Scientist: The target is a Dabb family protein from Enterobacterales: MRYIQEYCNTATYFLSYLGRIRFQEPCMIRHILLLKFTSDIKEQQLAAIKEAFIFIQHQIKGIFSVEWGNNISSENKNKGFTHAVTITFYDHKTLSNYLSHPAHNKLKELILDSVEDIIVFDYEVA

The starting nanobody, numbered sequentially along its chain, is: QVQLQESGGGLVQPGGSLRLSCIASGRTSSLLTVGWFRQVPGKERTFVSGIILLYDFTYYVNSVKGRFTISRDRAKNTVYLQMNSLKPEDTAVYYCAARESVDAEYYWGQGTQVTVSS

In silico complex, binder last:
């Protein structure tokens, strides 16, 4: 089932206001964080932050996957952002729930002193 | 290089409390997380609670949230699981687990039996 319907139809109407006829599964959402850490960050701190992001999926419903990666590009265009977290949500509603969830807010507070800057980019999986 | 020893299990009535202890020994300064898993016979071990040692950041599976509290005593190299308002469905063997990174294998304790029954 999931394999057959792996991306959205962009012609889909707004669900809750417009009474659309539902013939398709909801769009999955990629929520991407690019992370720039403070210059004094240690390897153990990075490991702990990774663990926190991985485990948040056990506390918040609607997460399909969480991926963590370091920059491997040789183009020198990462602008000091060295790591990425990609969280895939089943739909827009579950992303919205995540962003307001107390567990998400707690995670942000706990790592604030380690993160110098974040770029956030969300898109629908096509 | 890390050994884990659980204690504190036992038989308790529904609504009762137990405190599990996990004493870590060996090369413990490299540990990233310590946690608790539980296993009912014939089932896989399932996550219960964990703590990221650097930040004291705690996790709980929803079924125990508000009833169980994970904590630690740094001086004693001990992690605790305070279990309150225990239910029959909490009956399991509880394992302490620890690892050095998200990609590393867990070190496991031998387990301690918790039985909740009238």
């Amino acid at each position: 089932m999931r394999y057959i319907q792996e991306y959205c139809n962009t012609a889909t109407y707004f669900l809750s206001y417009l009474g659309r006829i539902r013939f398709q599964e909801p769009c999955m959402i990629r929520h991407i964080l690019l992370l720039k850490f403070t210059s004094d960050i240690k390897e153990q701190q990075l490991a702990a932050i990774k663990e926190a992001f991985i485990f948040i999926q056990h506390q918040i419903k609607g997460i399909f996957s969480v991926e963590w990666g370091n920059n491997i590009s040789s183009e020198n265009k990462n602008k000091g952002f060295t790591h990425a977290v990609t969280i895939t949500f089943y739909d827009h509603k579950t992303l919205s729930n995540y962003l307001s969830h107390p567990a998400h807010n707690k995670l942000k507070e706990l790592i604030l002193d380690s993160v110098e800057d974040i770029i956030v980019f969300d898109y629908e999986v096509a | 290089q890390v050994q884990l020893q659980e204690s504190g299990g036992g038989l308790v009535q529904p609504g009762g409390s137990l405190r599990l202890s996990c004493i870590a020994s060996g090369r413990t300064s490299s540990l990233l997380t310590v946690g608790w898993f539980r296993q009912v016979p014939g089932k896989e071990r399932t996550f219960v609670s964990g703590i990221i040692l650097l930040y004291d950041f705690t996790y709980y599976v929803n079924s125990v949230k508000g009833r169980f509290t994970i904590s630690r005593d740094r001086a004693k190299n001990t992690v605790y699981l305070q279990m309150n308002s225990l239910k029959p469905e909490d009956t399991a063997v509880y394992y302490c687990a620890a690892r050095e990174s998200v990609d590393a294998e867990y070190y496991w304790g031998q387990g301690t039996q918790v039985t909740v029954s009238s």

All structures and binding effects here are computer predictions, not laboratory measurements.

In the nanobody's CDR3, Asp103 forms a salt bridge with the target's Lys50. What does D103R do?

Colleague: It is predicted to diminish binding, and no reliable binding pose emerges. Arginine puts a positive charge beside the lysine, probably turning attraction into repulsion.

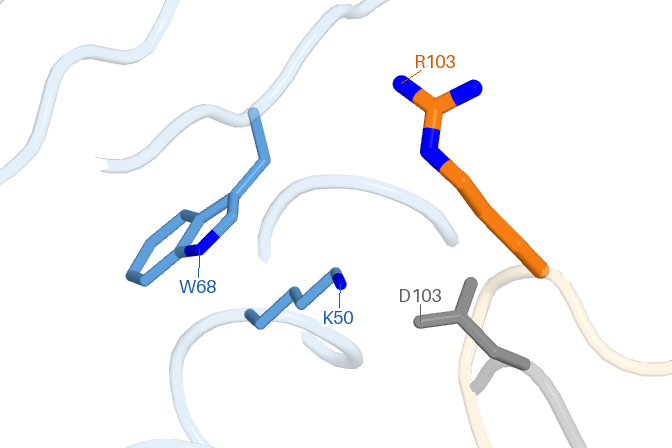
D103R near target Lys50 and Trp68, with the old side chain gray, the new one orange and target residues blue. The close-ups each come from a single predicted structure, whose polar contacts are dashed; the text counts only contacts that most of the models share.

Scientist: Ile52 in CDR2 rests against the target's Ala48, Glu51 and Ala52. What about I52R?

Colleague: Predicted binding diminishes, with the nanobody's placement uncertain. Arginine could in principle pair with Glu51, but is probably too long and polar for a spot against two helical alanines.

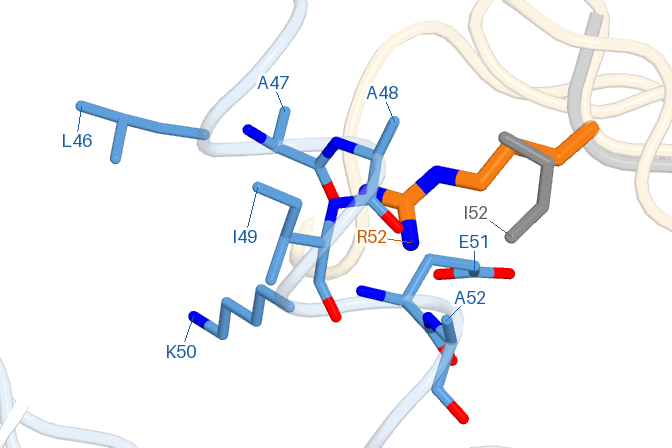
I52R overlaid on the earlier pose, with target residues Leu46 through Ala52.

Scientist: Nearby, Leu54 lies against the target's Gln44, Gln45 and Ala48. How does L54S fare?

Colleague: It is expected to diminish binding and gives no dependable pose. Serine is likely too short to cover that stretch of helix.

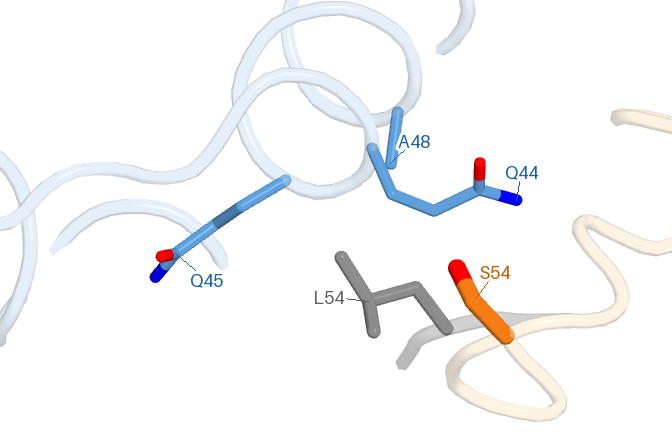
L54S with target Gln44, Gln45 and Ala48.

Scientist: Val102 in CDR3 touches the target's Lys50 and Glu51. What happens with V102W?

Colleague: Modelled binding diminishes, and the complex has no settled arrangement. The large indole ring may not fit where valine does.

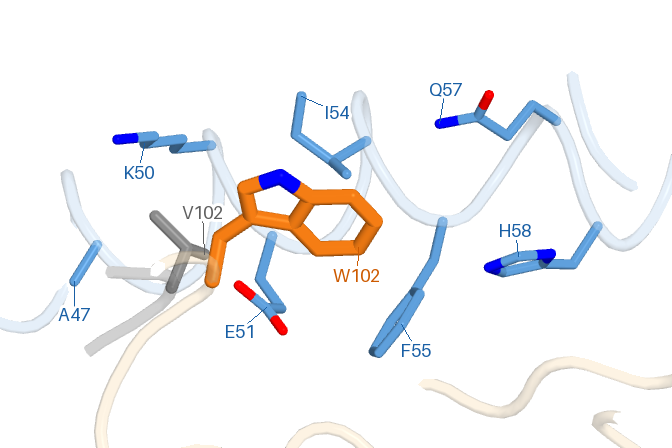
V102W with target residues including Ala47, Lys50, Glu51 and Phe55.

Scientist: Its neighbor Ser101 has no consistent contact with the target. And S101G?

Colleague: Predicted binding is essentially unchanged. Glycine only grazes the target's Glu51, so the serine side chain seems to contribute little. The starting sequence remains the working design.

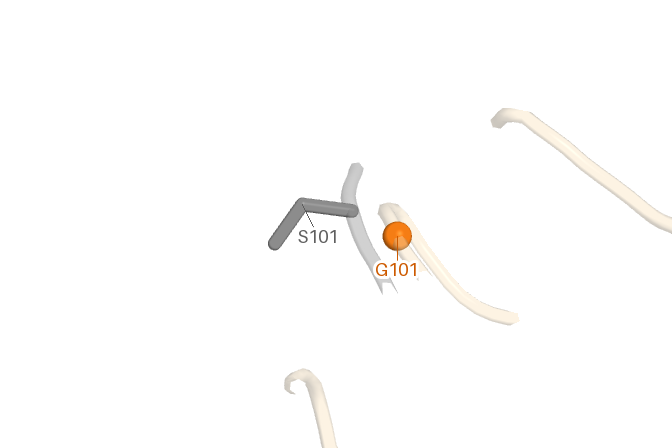
S101G, with no target residue near enough to draw.

Scientist: Tyr55 in CDR2 leans on the target's Ala48. What does Y55L do?

Colleague: Binding is predicted to stay about level, so the change is not kept. Leucine touches Ala48 and also the target's Leu110, while the nanobody's Asp103 loses its salt bridge. The gain and loss may offset each other.

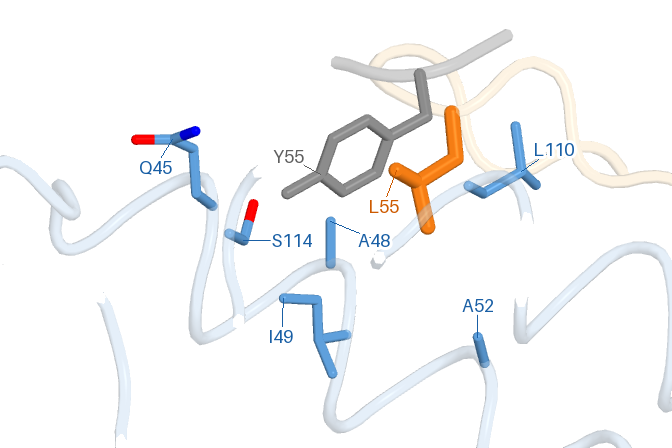
Y55L with target residues including Ala48, Leu110 and Ser114.

Scientist: And Y55S, replacing that same tyrosine against Ala48?

Colleague: That is predicted to diminish binding, leaving the pose in doubt. Since leucine is tolerated, the position seems to need nonpolar bulk more than a ring or hydroxyl.

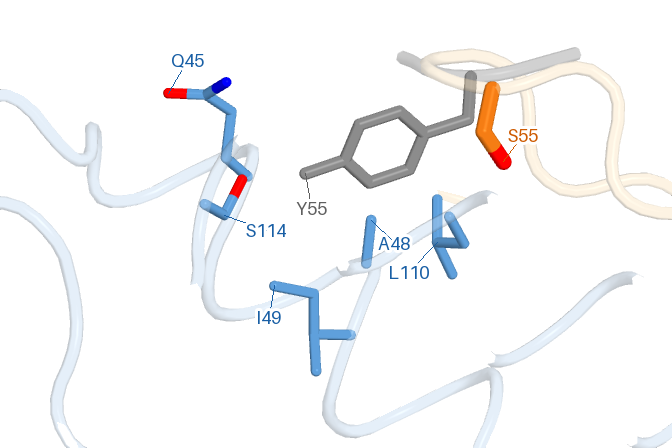
Y55S with target residues including Ala48, Leu110 and Ser114.

Scientist: Leu32 in CDR1 sits against the target's Ala47, Ala48 and Glu51. What about L32M?

Colleague: Computed binding diminishes, with no trustworthy pose. Both residues are hydrophobic, so shape may matter: branched leucine could fit this surface better than flexible methionine.

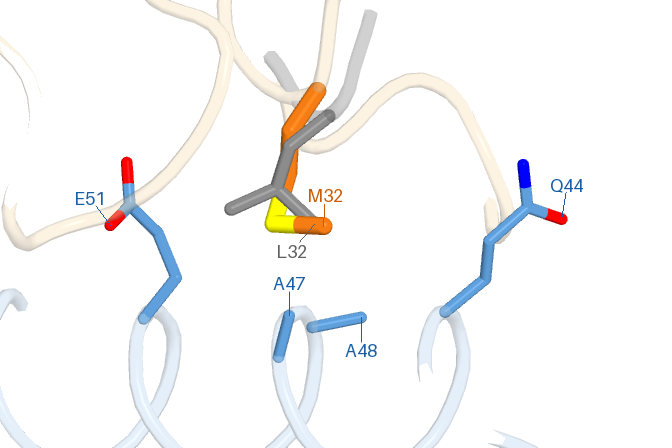
L32M with target Gln44, Ala47, Ala48 and Glu51.

Scientist: Thr58 in CDR2 just brushes the target's Gln59. How does T58P turn out?

Colleague: It is predicted to boost binding, and becomes the working design. Proline still only brushes Gln59, and the nanobody's Phe57 loses contact with the target's Ala52, so contacts don't explain the gain. Proline may steady the backbone.

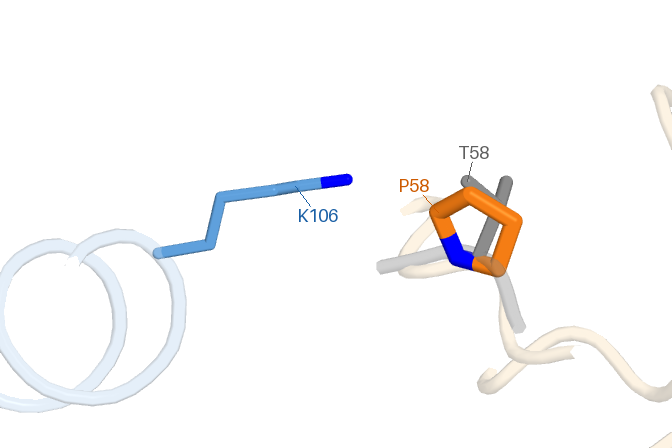
T58P with target Lys106.

Scientist: Back at Asp103, the partner of the target's Lys50, what does D103F do?

Colleague: Predicted binding diminishes sharply, and no convincing pose remains. Phenylalanine cannot form the salt bridge, and its bulk may add to the cost.

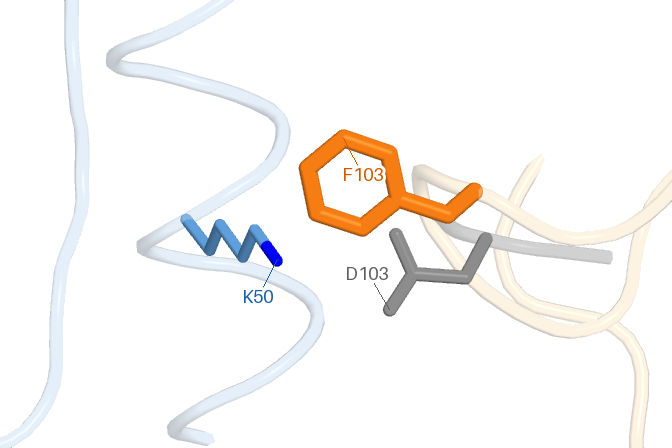
D103F overlaid on the earlier pose, with target Lys50.

Scientist: What about L54R, where leucine meets the target's Gln44, Gln45 and Ala48?

Colleague: It is expected to diminish binding greatly, with no reliable placement. Together with the serine result, this suggests a preference for nonpolar packing, even beside glutamines, whose side chains offer methylene groups to rest on.

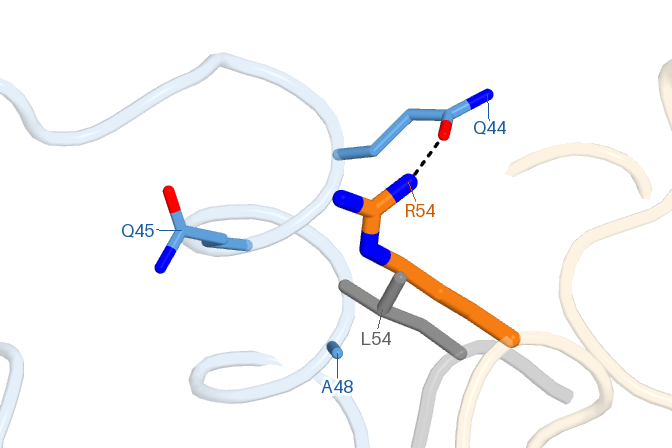
L54R with target Gln44, Gln45 and Ala48.

Scientist: And V102P, at the valine touching the target's Lys50 and Glu51?

Colleague: The prediction is a large boost in binding, so it joins T58P in the working design. Proline keeps both contacts and adds the target's Ala47. The nanobody's Thr33 gains contact with target Phe55, and its Tyr59 now packs against target Ala52 and hydrogen-bonds to that residue's backbone. Unlike tryptophan, a compact ring may fit snugly while holding CDR3 in shape.

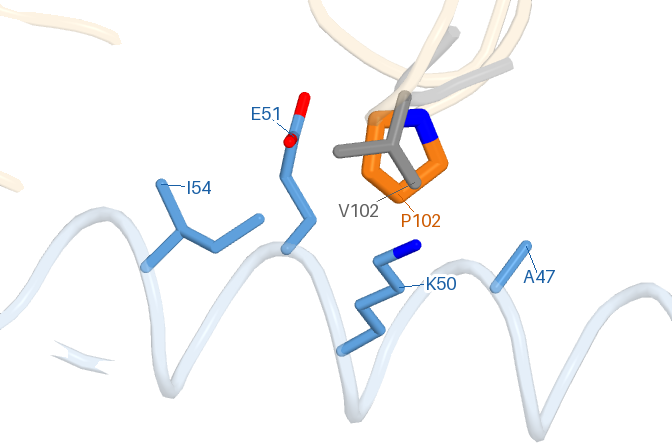
V102P with target Ala47, Lys50, Glu51 and Ile54.

Scientist: Thr33 in CDR1 now hydrogen-bonds to the target's Glu51 and touches Phe55. What does T33S do?

Colleague: It boosts predicted binding and is carried forward. Serine keeps the hydrogen bond but leaves Phe55, which the nanobody's framework Phe47 now contacts. Its Tyr59 gives up both interactions with target Ala52 and hydrogen-bonds to Glu51, while its Leu54 loses target Ala48. Removing a methyl group may let the polar groups settle better around Glu51.

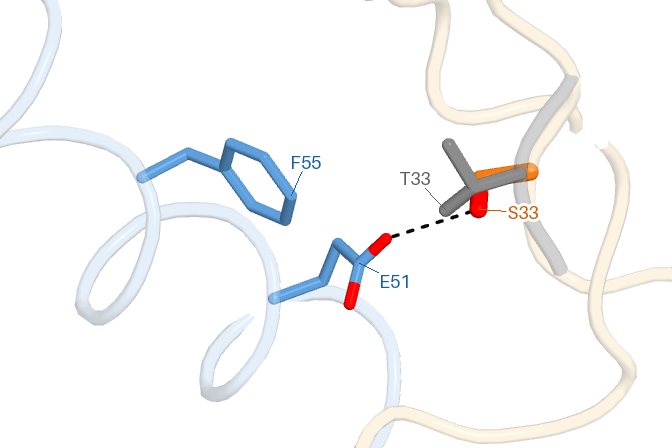
T33S with target Glu51 and Phe55.

Scientist: With Ser33 hydrogen-bonded to the target's Glu51, what about S33R?

Colleague: Binding is predicted to diminish steeply, and the pose becomes uncertain. Despite its complementary charge, arginine probably lacks room where the small serine and threonine fit.

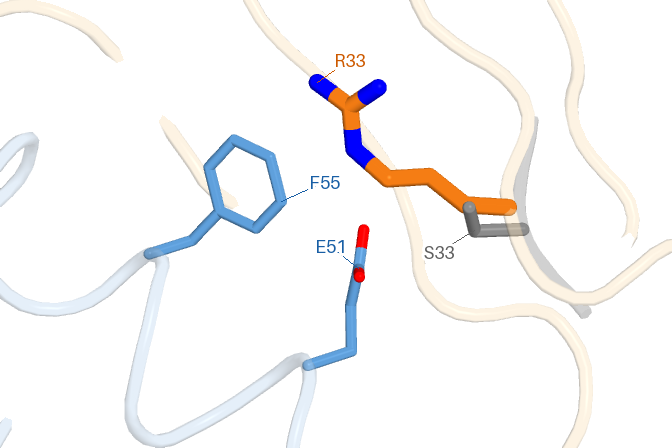
S33R with target Glu51 and Phe55.

Scientist: How does D103S fare, replacing the aspartate paired with the target's Lys50?

Colleague: It diminishes modelled binding, so the working design stands. Serine makes no lasting target contact. The nanobody's Ser33 gains packing on target Glu51 and Phe55, its Ile52 reaches Phe55, and its Lys65 is no longer near the like-charged target Lys106, but Tyr59 loses its hydrogen bond to Glu51. All three replacements for Asp103 remove the negative charge, which points to the salt bridge as the common loss.

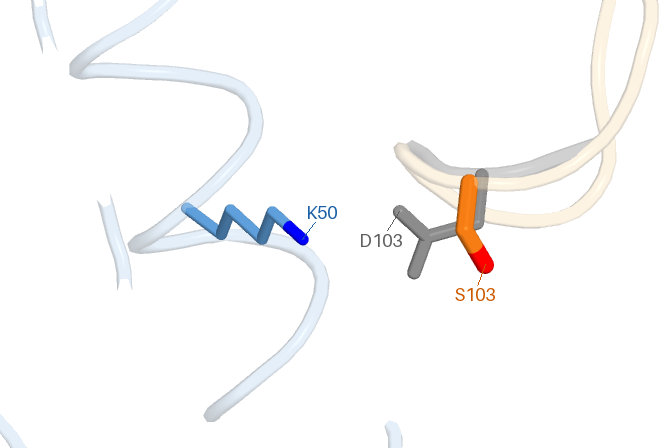
D103S with target Lys50.

Scientist: Which design is best overall?

Colleague: The one carrying T33S/T58P/V102P, which is predicted to boost binding greatly over the start and has a confidently modelled interface. Its sequence is: QVQLQESGGGLVQPGGSLRLSCIASGRTSSLLSVGWFRQVPGKERTFVSGIILLYDFPYYVNSVKGRFTISRDRAKNTVYLQMNSLKPEDTAVYYCAARESPDAEYYWGQGTQVTVSS

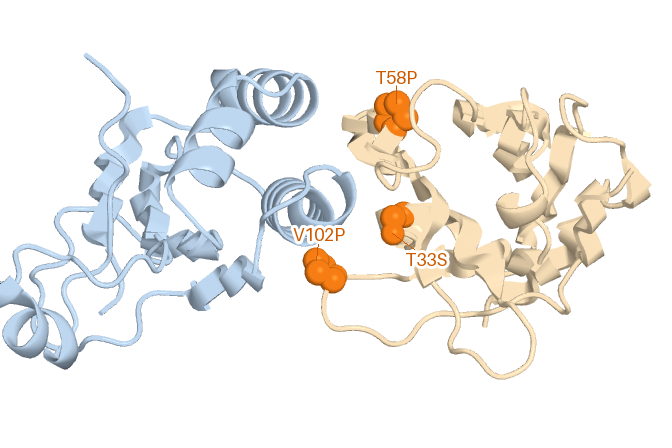
The final complex, with the target pale blue, the nanobody pale orange and side chains differing from the start as orange spheres.

Scientist: What does this target want from a binder?

Colleague: The predictions favor nonpolar cover on its helical surface, with well-placed partners for two charges. The nanobody's Leu32, Ile52 and Leu54 cover the target's stretch from Gln44 to Ala52. Position 55 needs a sizable hydrophobic side chain, tyrosine or leucine, against target Ala48 and Leu110. Nanobody Phe57 also reaches Leu110, while Phe47 and Tyr59 meet target Phe55, though those three positions are untested.

The target's Glu51 is the polar hub, taking a salt bridge from nanobody Arg99 and hydrogen bonds from Ser33 and Tyr59, with a small hydroxyl side chain favored at 33. Target Lys50 calls for a negative partner, here Asp103. Proline is favored at nanobody position 102, against target Ala47, Lys50 and Glu51, and at 58 for less clear reasons.

The predictions argue against arginine at nanobody positions 33, 52 or 54, serine at 54 or 55, methionine at 32, tryptophan at 102, and giving up the negative charge at 103.